The site on this bacterial S23 ribosomal protein poses a mixed chemical problem. Its helices present nonpolar valine, methionine, isoleucine and phenylalanine side chains among glutamines and charged residues. A binder, here a nanobody (VHH), has to cover the greasy surface while finding partners for the polar groups it takes away from water.

Target sequence: MYGSFEDLEVWKQCRVLRQMIFILVKKFPTSEKFTLTDQILRSSRSPCANIAEGHGRFHYQQNSNFCRIARGSLTETLNHLSDALDCEYIANEEFLIHKDHILHCIKILNGYILYLKKKKDSDD

Starting nanobody: EVQLVESGGGLVQPGRSLTLSCAASGFISSDVIMGWYRQAPGKQRELVAAIAGDYTIYADSVKGRFTISRDNAKNSIYLQMNSLRPEDTALYYCAAADDDYDEEYWGQGTQVTVSS

Structure prediction before any mutation:
Amino acid sequence: MYGSFEDLEVWKQCRVLRQMIFILVKKFPTSEKFTLTDQILRSSRSPCANIAEGHGRFHYQQNSNFCRIARGSLTETLNHLSDALDCEYIANEEFLIHKDHILHCIKILNGYILYLKKKKDSDD
Amino acid sequence: EVQLVESGGGLVQPGRSLTLSCAASGFISSDVIMGWYRQAPGKQRELVAAIAGDYTIYADSVKGRFTISRDNAKNSIYLQMNSLRPEDTALYYCAAADDDYDEEYWGQGTQVTVSS
Repeated sequence: MYGSFEDLEVWKQCRVLRQMIFILVKKFPTSEKFTLTDQILRSSRSPCANIAEGHGRFHYQQNSNFCRIARGSLTETLNHLSDALDCEYIANEEFLIHKDHILHCIKILNGYILYLKKKKDSDD
Repeated sequence: EVQLVESGGGLVQPGRSLTLSCAASGFISSDVIMGWYRQAPGKQRELVAAIAGDYTIYADSVKGRFTISRDNAKNSIYLQMNSLRPEDTALYYCAAADDDYDEEYWGQGTQVTVSS
């Protein structure tokens, strides 16, 4: 595990999601400021933070554990998007474009977790 | 301070093409997401296309017809809109967001009208 977490594809893609959500929440009503808006901002920022923290751990299993937390936060973000759709804060097409990017992030993250498992197994 | 200025809108016949341009004053890193949003009368503003670094994202309704690109030397993004349809009629906004600095920027919009 050499180089900055900023070089990781999974981190870059999660950062794109974080920025998409940052723009998206501007259309949520102020009544949600401390509820849905706060919740989705936290869950969408969590993947980048956990991927970065895992990368700073030099043990592949510890890194993988942080990546699993990041994956959970990605699915949590999808749940919050579903809530936003149900409340009619976003349209269906906008929901789908964000959902598709979340699923893309999960795919890359699953590949990275598998890579870490293989690296751990070969070092044993 | 960053300001975004859109151009290239207009009235066109269905099936024709337009290219929208968005020039940013001030520096925007190529890693920062920039995108095009549109709002038709009586509808919510919706994401059309976005670009961050090498990654592009498109709404399903425009895939295969629209292409977003970035020219970092000109500090600009573009939206090539081919095979335009009446339902593409909207006010198109350029936006950029850098949540590392809690900053978002929006242009004033450029009108695209597709009518026979």

Every structure and effect described here is a computed prediction, unconfirmed by experiment. Residues are numbered sequentially along each chain, not by an antibody scheme. Each step edits the template, meaning the best nanobody so far.

## Step 1: Asp99 in CDR3

Changing aspartate 99 to tyrosine is predicted to impair binding. In the template, the aspartate forms a salt bridge with target Arg18 and lies against target Phe22. A neutral ring cannot supply that charge pairing, which may explain the loss, although the variant's placement is too uncertain to show new contacts.

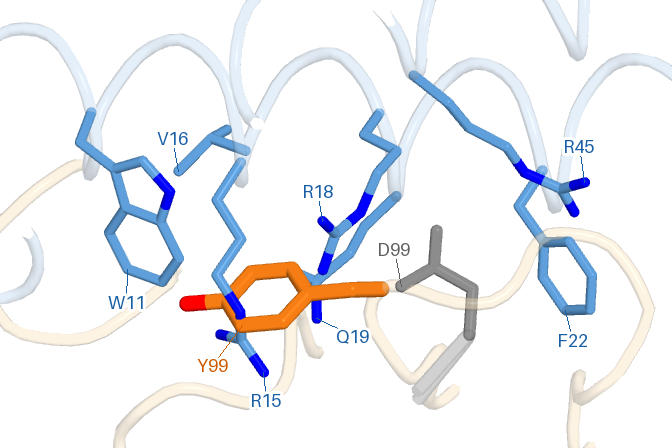
Aspartate 99 (gray) to tyrosine (orange), overlaid on the template's pose, with target residues including Arg15, Arg18 and Phe22 in blue. Only one of the repeated predictions is pictured each time, with dashes for its possible hydrogen bonds; the description keeps to bonds found in a majority of the models.

## Step 2: Tyr55 in CDR2

With tyrosine 55 to asparagine, predicted affinity falls. The tyrosine rests against target Gln13, and a short polar amide probably offers too little nonpolar surface to replace it. No reliable binding geometry emerges for the variant.

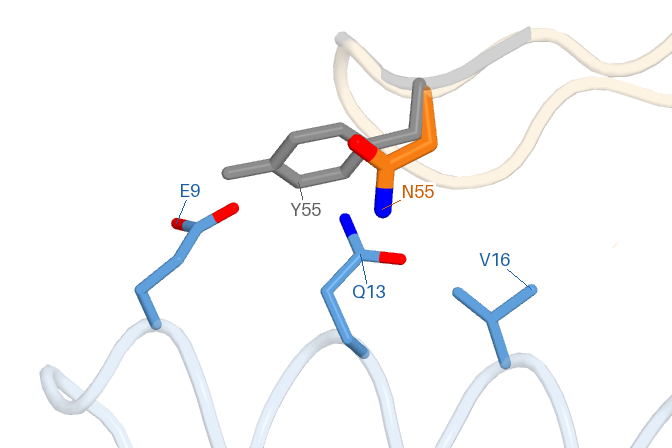
Tyrosine 55 to asparagine, overlaid on the template's pose near target Glu9, Gln13 and Val16.

## Step 3: Ile57 in CDR2

Isoleucine 57 to methionine leaves predicted binding about the same. The isoleucine sits among target Met20, Ile97 and His101. Another hydrophobic chain could plausibly serve there, but the methionine's contacts cannot be assigned with confidence. The template keeps Ile57.

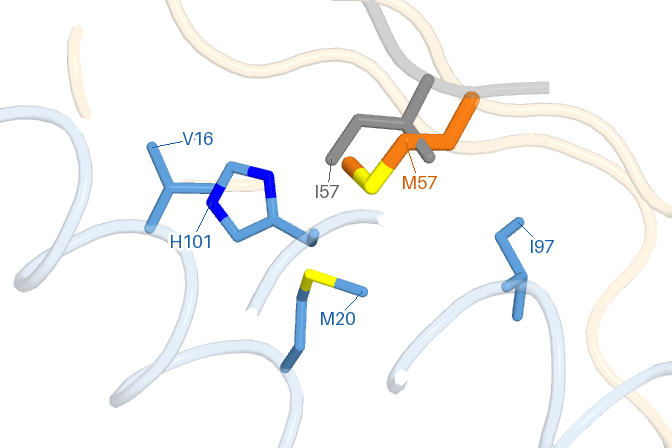
Isoleucine 57 to methionine, with target Val16, Met20, Ile97 and His101.

## Step 4: Asp99 in CDR3

After the edit of aspartate 99 to leucine, the nanobody is predicted to bind more weakly. Leucine might suit target Phe22, but like tyrosine it gives up the charge that pairs with target Arg18. Neither variant settles into a dependable pose, so the importance of the salt bridge remains an inference from what both remove.

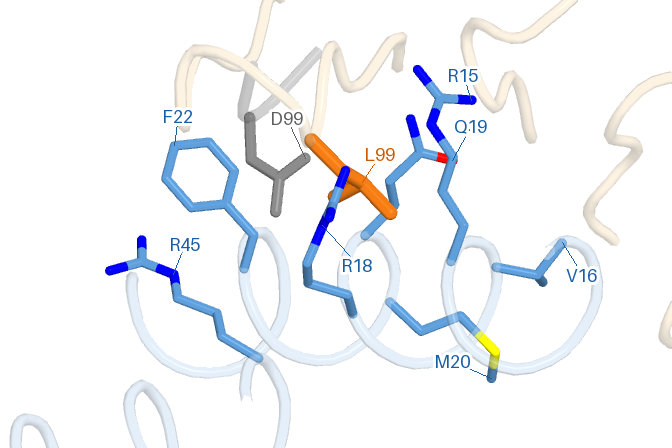
Aspartate 99 to leucine, superimposed on the template's pose beside target Arg18, Gln19 and Phe22.

## Step 5: Ala52 in CDR2

Alanine 52 to isoleucine is predicted to impair binding. The alanine only grazes target Val16, but light contact need not mean spare room. The larger, branched side chain may crowd the interface or its own loop; the variant's geometry is too doubtful to tell.

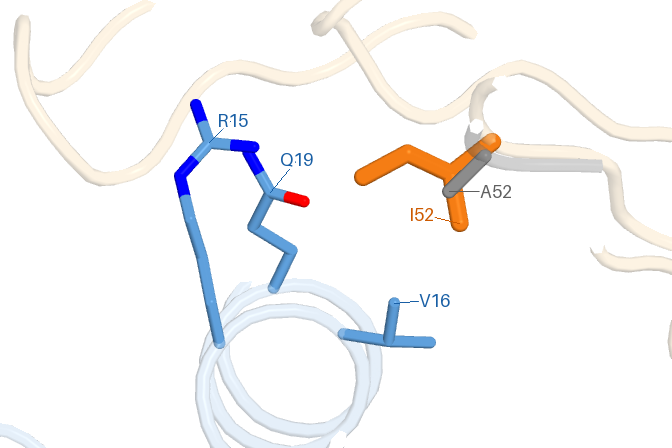
Alanine 52 to isoleucine, near target Arg15, Val16 and Gln19.

## Step 6: Ile33 in CDR1

Predicted affinity falls on changing isoleucine 33 to valine. The isoleucine presses against target Gln19 and shares a backbone hydrogen bond with it. Valine is one carbon smaller and may not reach far enough to keep the packing, though its position on the target is unresolved.

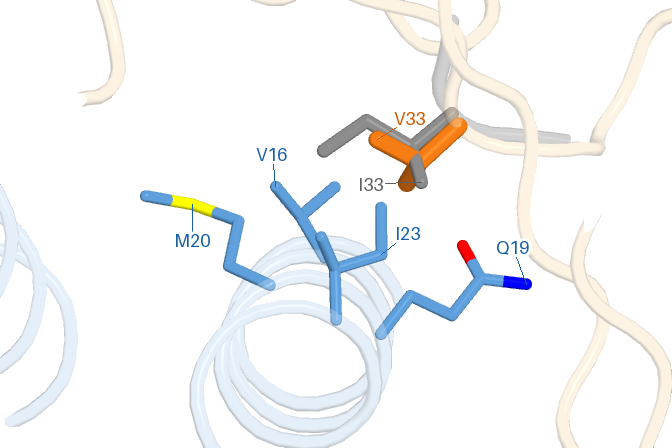
Isoleucine 33 to valine, with target Val16, Gln19, Met20 and Ile23.

## Step 7: Glu104 in CDR3

Glutamate 104 to aspartate makes little difference to predicted affinity. Both acids lie against target Lys26, and the aspartate also forms a salt bridge with it. An added ion pair can yield little when both charges must shed water to form it, which may be the case here. The edit is not carried forward.

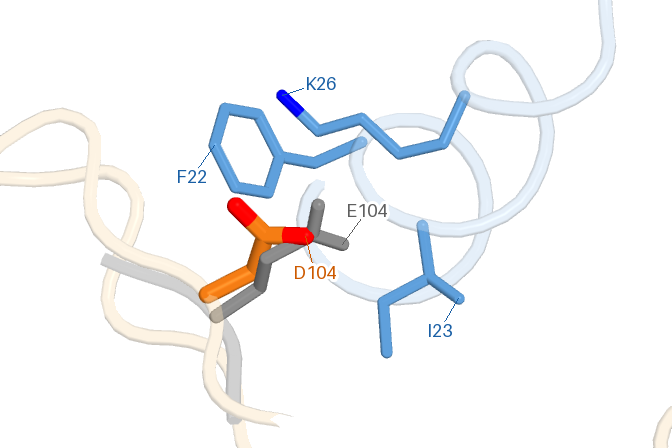
Glutamate 104 to aspartate, beside target Phe22, Ile23 and Lys26.

## Step 8: Ala97 in CDR3

The variant carrying alanine 97 to valine is predicted to bind more weakly. The alanine touches target Ile23 and has a backbone hydrogen bond with target Gln19. At such close approach, two extra methyl groups could push the chains apart, but there is no trustworthy pose to confirm this.

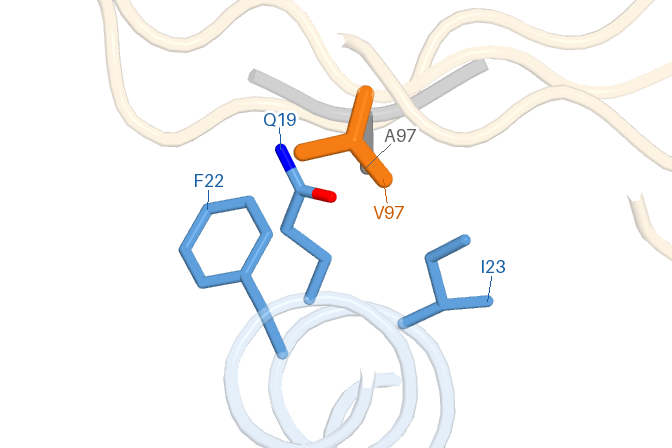
Alanine 97 to valine, laid onto the template's pose with target Gln19, Phe22 and Ile23.

## Step 9: Ile33 in CDR1

Changing isoleucine 33 to serine is predicted to impair binding. Serine could in principle keep the backbone hydrogen bond with target Gln19, but it lacks the bulk that isoleucine sets against that residue. Its own contacts are uncertain. Together with valine, it suggests that this position needs a sizeable nonpolar side chain.

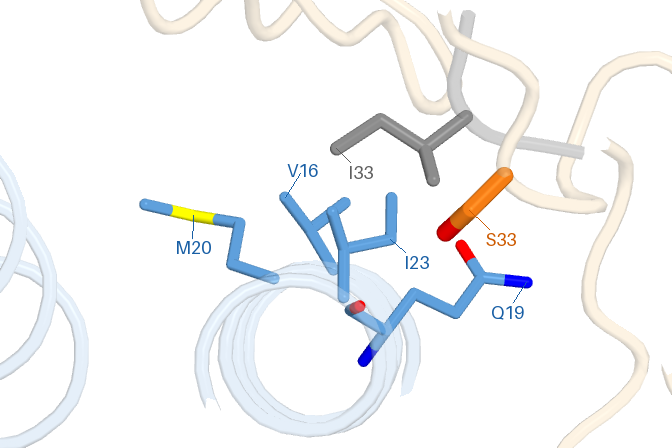
Isoleucine 33 to serine, with target Val16, Gln19, Met20 and Ile23.

## Step 10: Val32 in CDR1

With valine 32 to asparagine, predicted affinity rises sharply. Valine only brushes target Arg15 and Gln19, whereas asparagine hydrogen-bonds to both. An amide can donate and accept hydrogen bonds, so it probably satisfies polar groups that valine could not.

Elsewhere, binder Ile33 now reaches target Met20, and binder Gln44 gains a hydrogen bond to the backbone of target Tyr89, suggesting that the whole nanobody seats more closely. Asn32 enters the template.

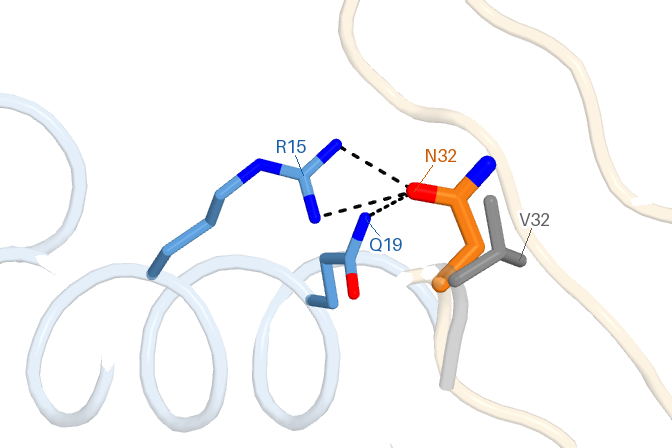
Valine 32 to asparagine, beside target Arg15 and Gln19.

## Step 11: Tyr58 in CDR2

Predicted binding holds steady after tyrosine 58 to phenylalanine. Either ring makes only glancing contact with target Ile97, so the hydroxyl appears to contribute little to the interface. Tyr58 stays.

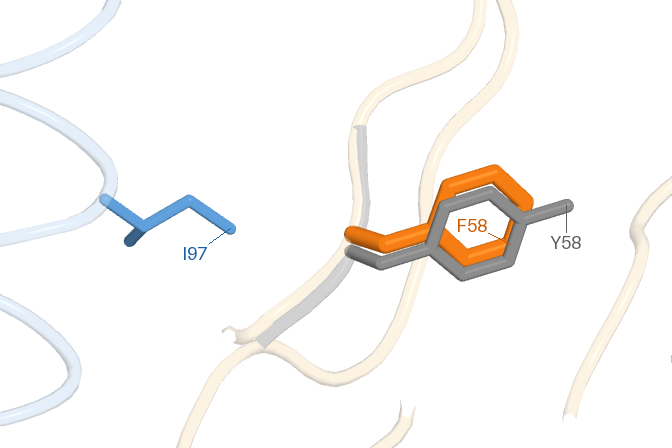
Tyrosine 58 to phenylalanine, near target Ile97.

## Step 12: Ile33 in CDR1

Isoleucine 33 to leucine is predicted to improve binding. Both isomers have the backbone hydrogen bond with target Gln19 and lie against target Gln19 and Met20, so the local contacts do not explain the gain. Leucine keeps the volume that valine and serine lack while branching farther from the backbone, which may fit better. A salt bridge also appears between binder Glu104 and target Lys26. Leu33 joins Asn32 in the template.

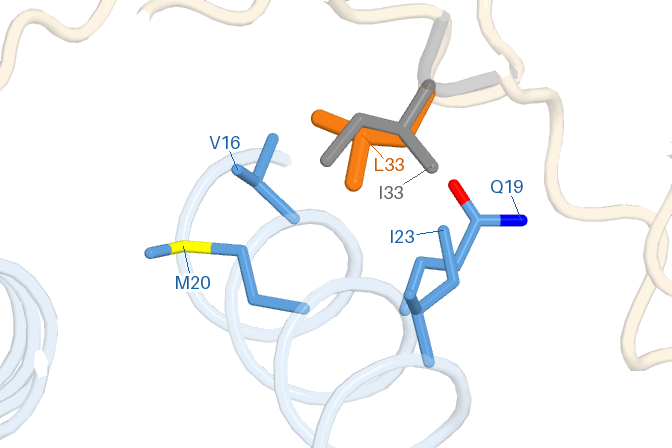
Isoleucine 33 to leucine, with target Val16, Gln19, Met20 and Ile23.

## Step 13: Ala96 in CDR3

Alanine 96 to valine leaves predicted affinity essentially unchanged. Neither side chain has much contact with target Ile23. Farther away, binder Glu46 comes to rest on target Glu94, while binder Asn32 loses its hydrogen bond to target Gln19. These shifts may offset each other, and the template retains alanine.

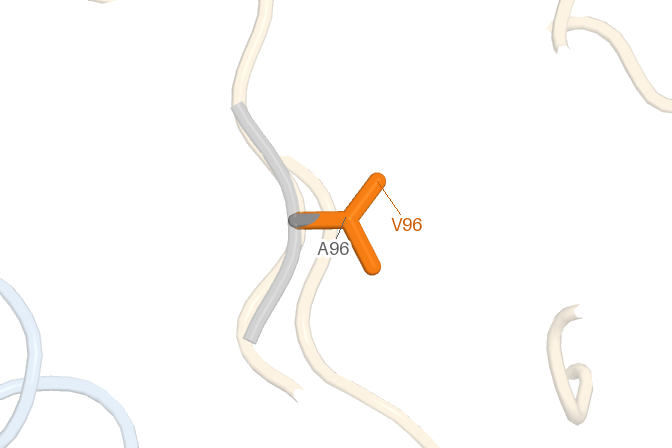
Alanine 96 to valine, with no target residue close enough to be drawn.

## Step 14: Tyr55 in CDR2

With tyrosine 55 to tryptophan, the nanobody is predicted to bind about as well as before. In the current template, the tyrosine contacts target Gln13, His101 and His104 and hydrogen-bonds to His101. Tryptophan keeps those neighbours but loses the hydrogen bond, perhaps compensating with its broader ring. It is not adopted.

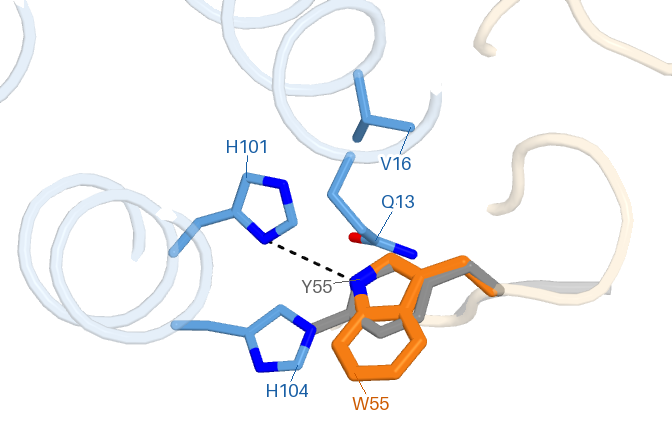
Tyrosine 55 to tryptophan, among target Gln13, Val16, His101 and His104.

## Step 15: Tyr55 in CDR2

After tyrosine 55 to isoleucine, the nanobody is predicted to bind more tightly. The side chain gives up the target histidines, including the hydrogen bond to His101, and nestles against target Lys12, Gln13 and Val16. Binder Ile57 also gains contact with target Val16.

A compact aliphatic group seems to fit this valine and the carbon stems of lysine and glutamine better than either aromatic ring does. The earlier asparagine result suggests that being smaller is not enough without being nonpolar. Ile55 is carried forward.

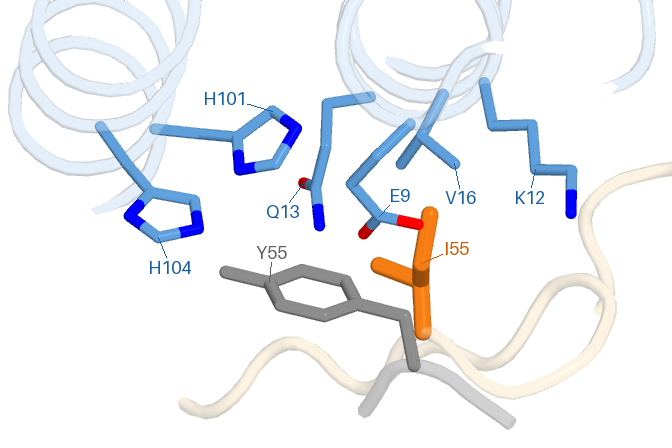
Tyrosine 55 to isoleucine, with target Lys12, Gln13, Val16, His101 and His104.

## Step 16: Asn32 in CDR1

On changing asparagine 32 to tyrosine, predicted affinity falls. The hydrogen bonds to target Arg15 and Gln19 disappear, leaving the ring in marginal contact with Gln19. Binder Leu33 also loses its backbone hydrogen bond with that glutamine. Tyrosine probably holds its polar group too far out to replace the amide, and its bulk may displace the loop. The template keeps Asn32.

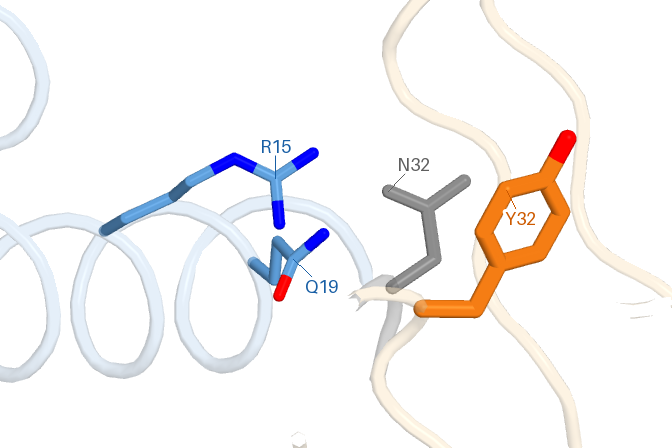
Asparagine 32 to tyrosine, beside target Arg15 and Gln19.

## The resulting design

The best design carries three edits: valine 32 to asparagine, isoleucine 33 to leucine and tyrosine 55 to isoleucine. It is predicted to bind far more tightly than the starting nanobody, and its interface is modelled with confidence.

Final sequence: EVQLVESGGGLVQPGRSLTLSCAASGFISSDNLMGWYRQAPGKQRELVAAIAGDITIYADSVKGRFTISRDNAKNSIYLQMNSLRPEDTALYYCAAADDDYDEEYWGQGTQVTVSS

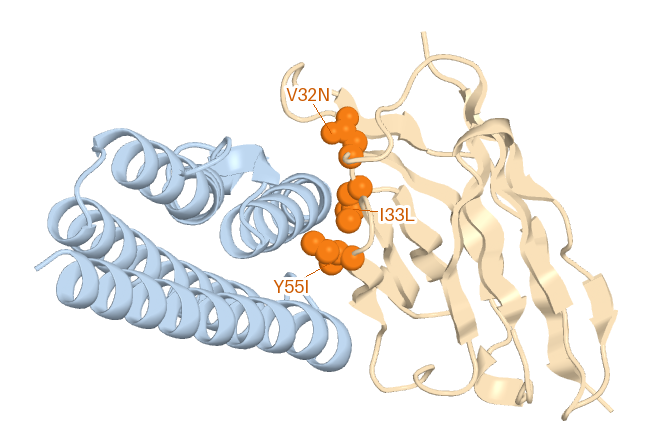
The whole final complex, with the target pale blue, the binder pale orange and the side chains that differ from the start as orange spheres.

## What this target wants

The predictions favor a binder that meets target Arg15 and Gln19 with a short amide at position 32, and follows it with leucine at 33 against target Gln19 and Met20. In CDR2 they favor aliphatic side chains, with Ile55 over target Lys12, Gln13 and Val16, and Ile57 spanning target Val16, Met20, Ile97 and His101. In CDR3 they favor keeping aspartate at 99, paired with target Arg18, and a small alanine at 97, close to target Gln19 and Ile23.

The framework also takes part in the modelled interface, although no edit tests it. Binder Tyr37 and Trp106 cover target Ile23, binder Leu47 meets target Ile97, and binder Gln44 hydrogen-bonds to target Lys27 and the backbone around target Tyr89.

On the binder, the predictions argue against replacing the charge at 99 with a neutral, bulky group, putting larger branched residues at 52 or 97, shrinking 33, or placing tyrosine at 32 or asparagine at 55. Conservative swaps at 57, 58, 96 and 104 bring no clear predicted gain.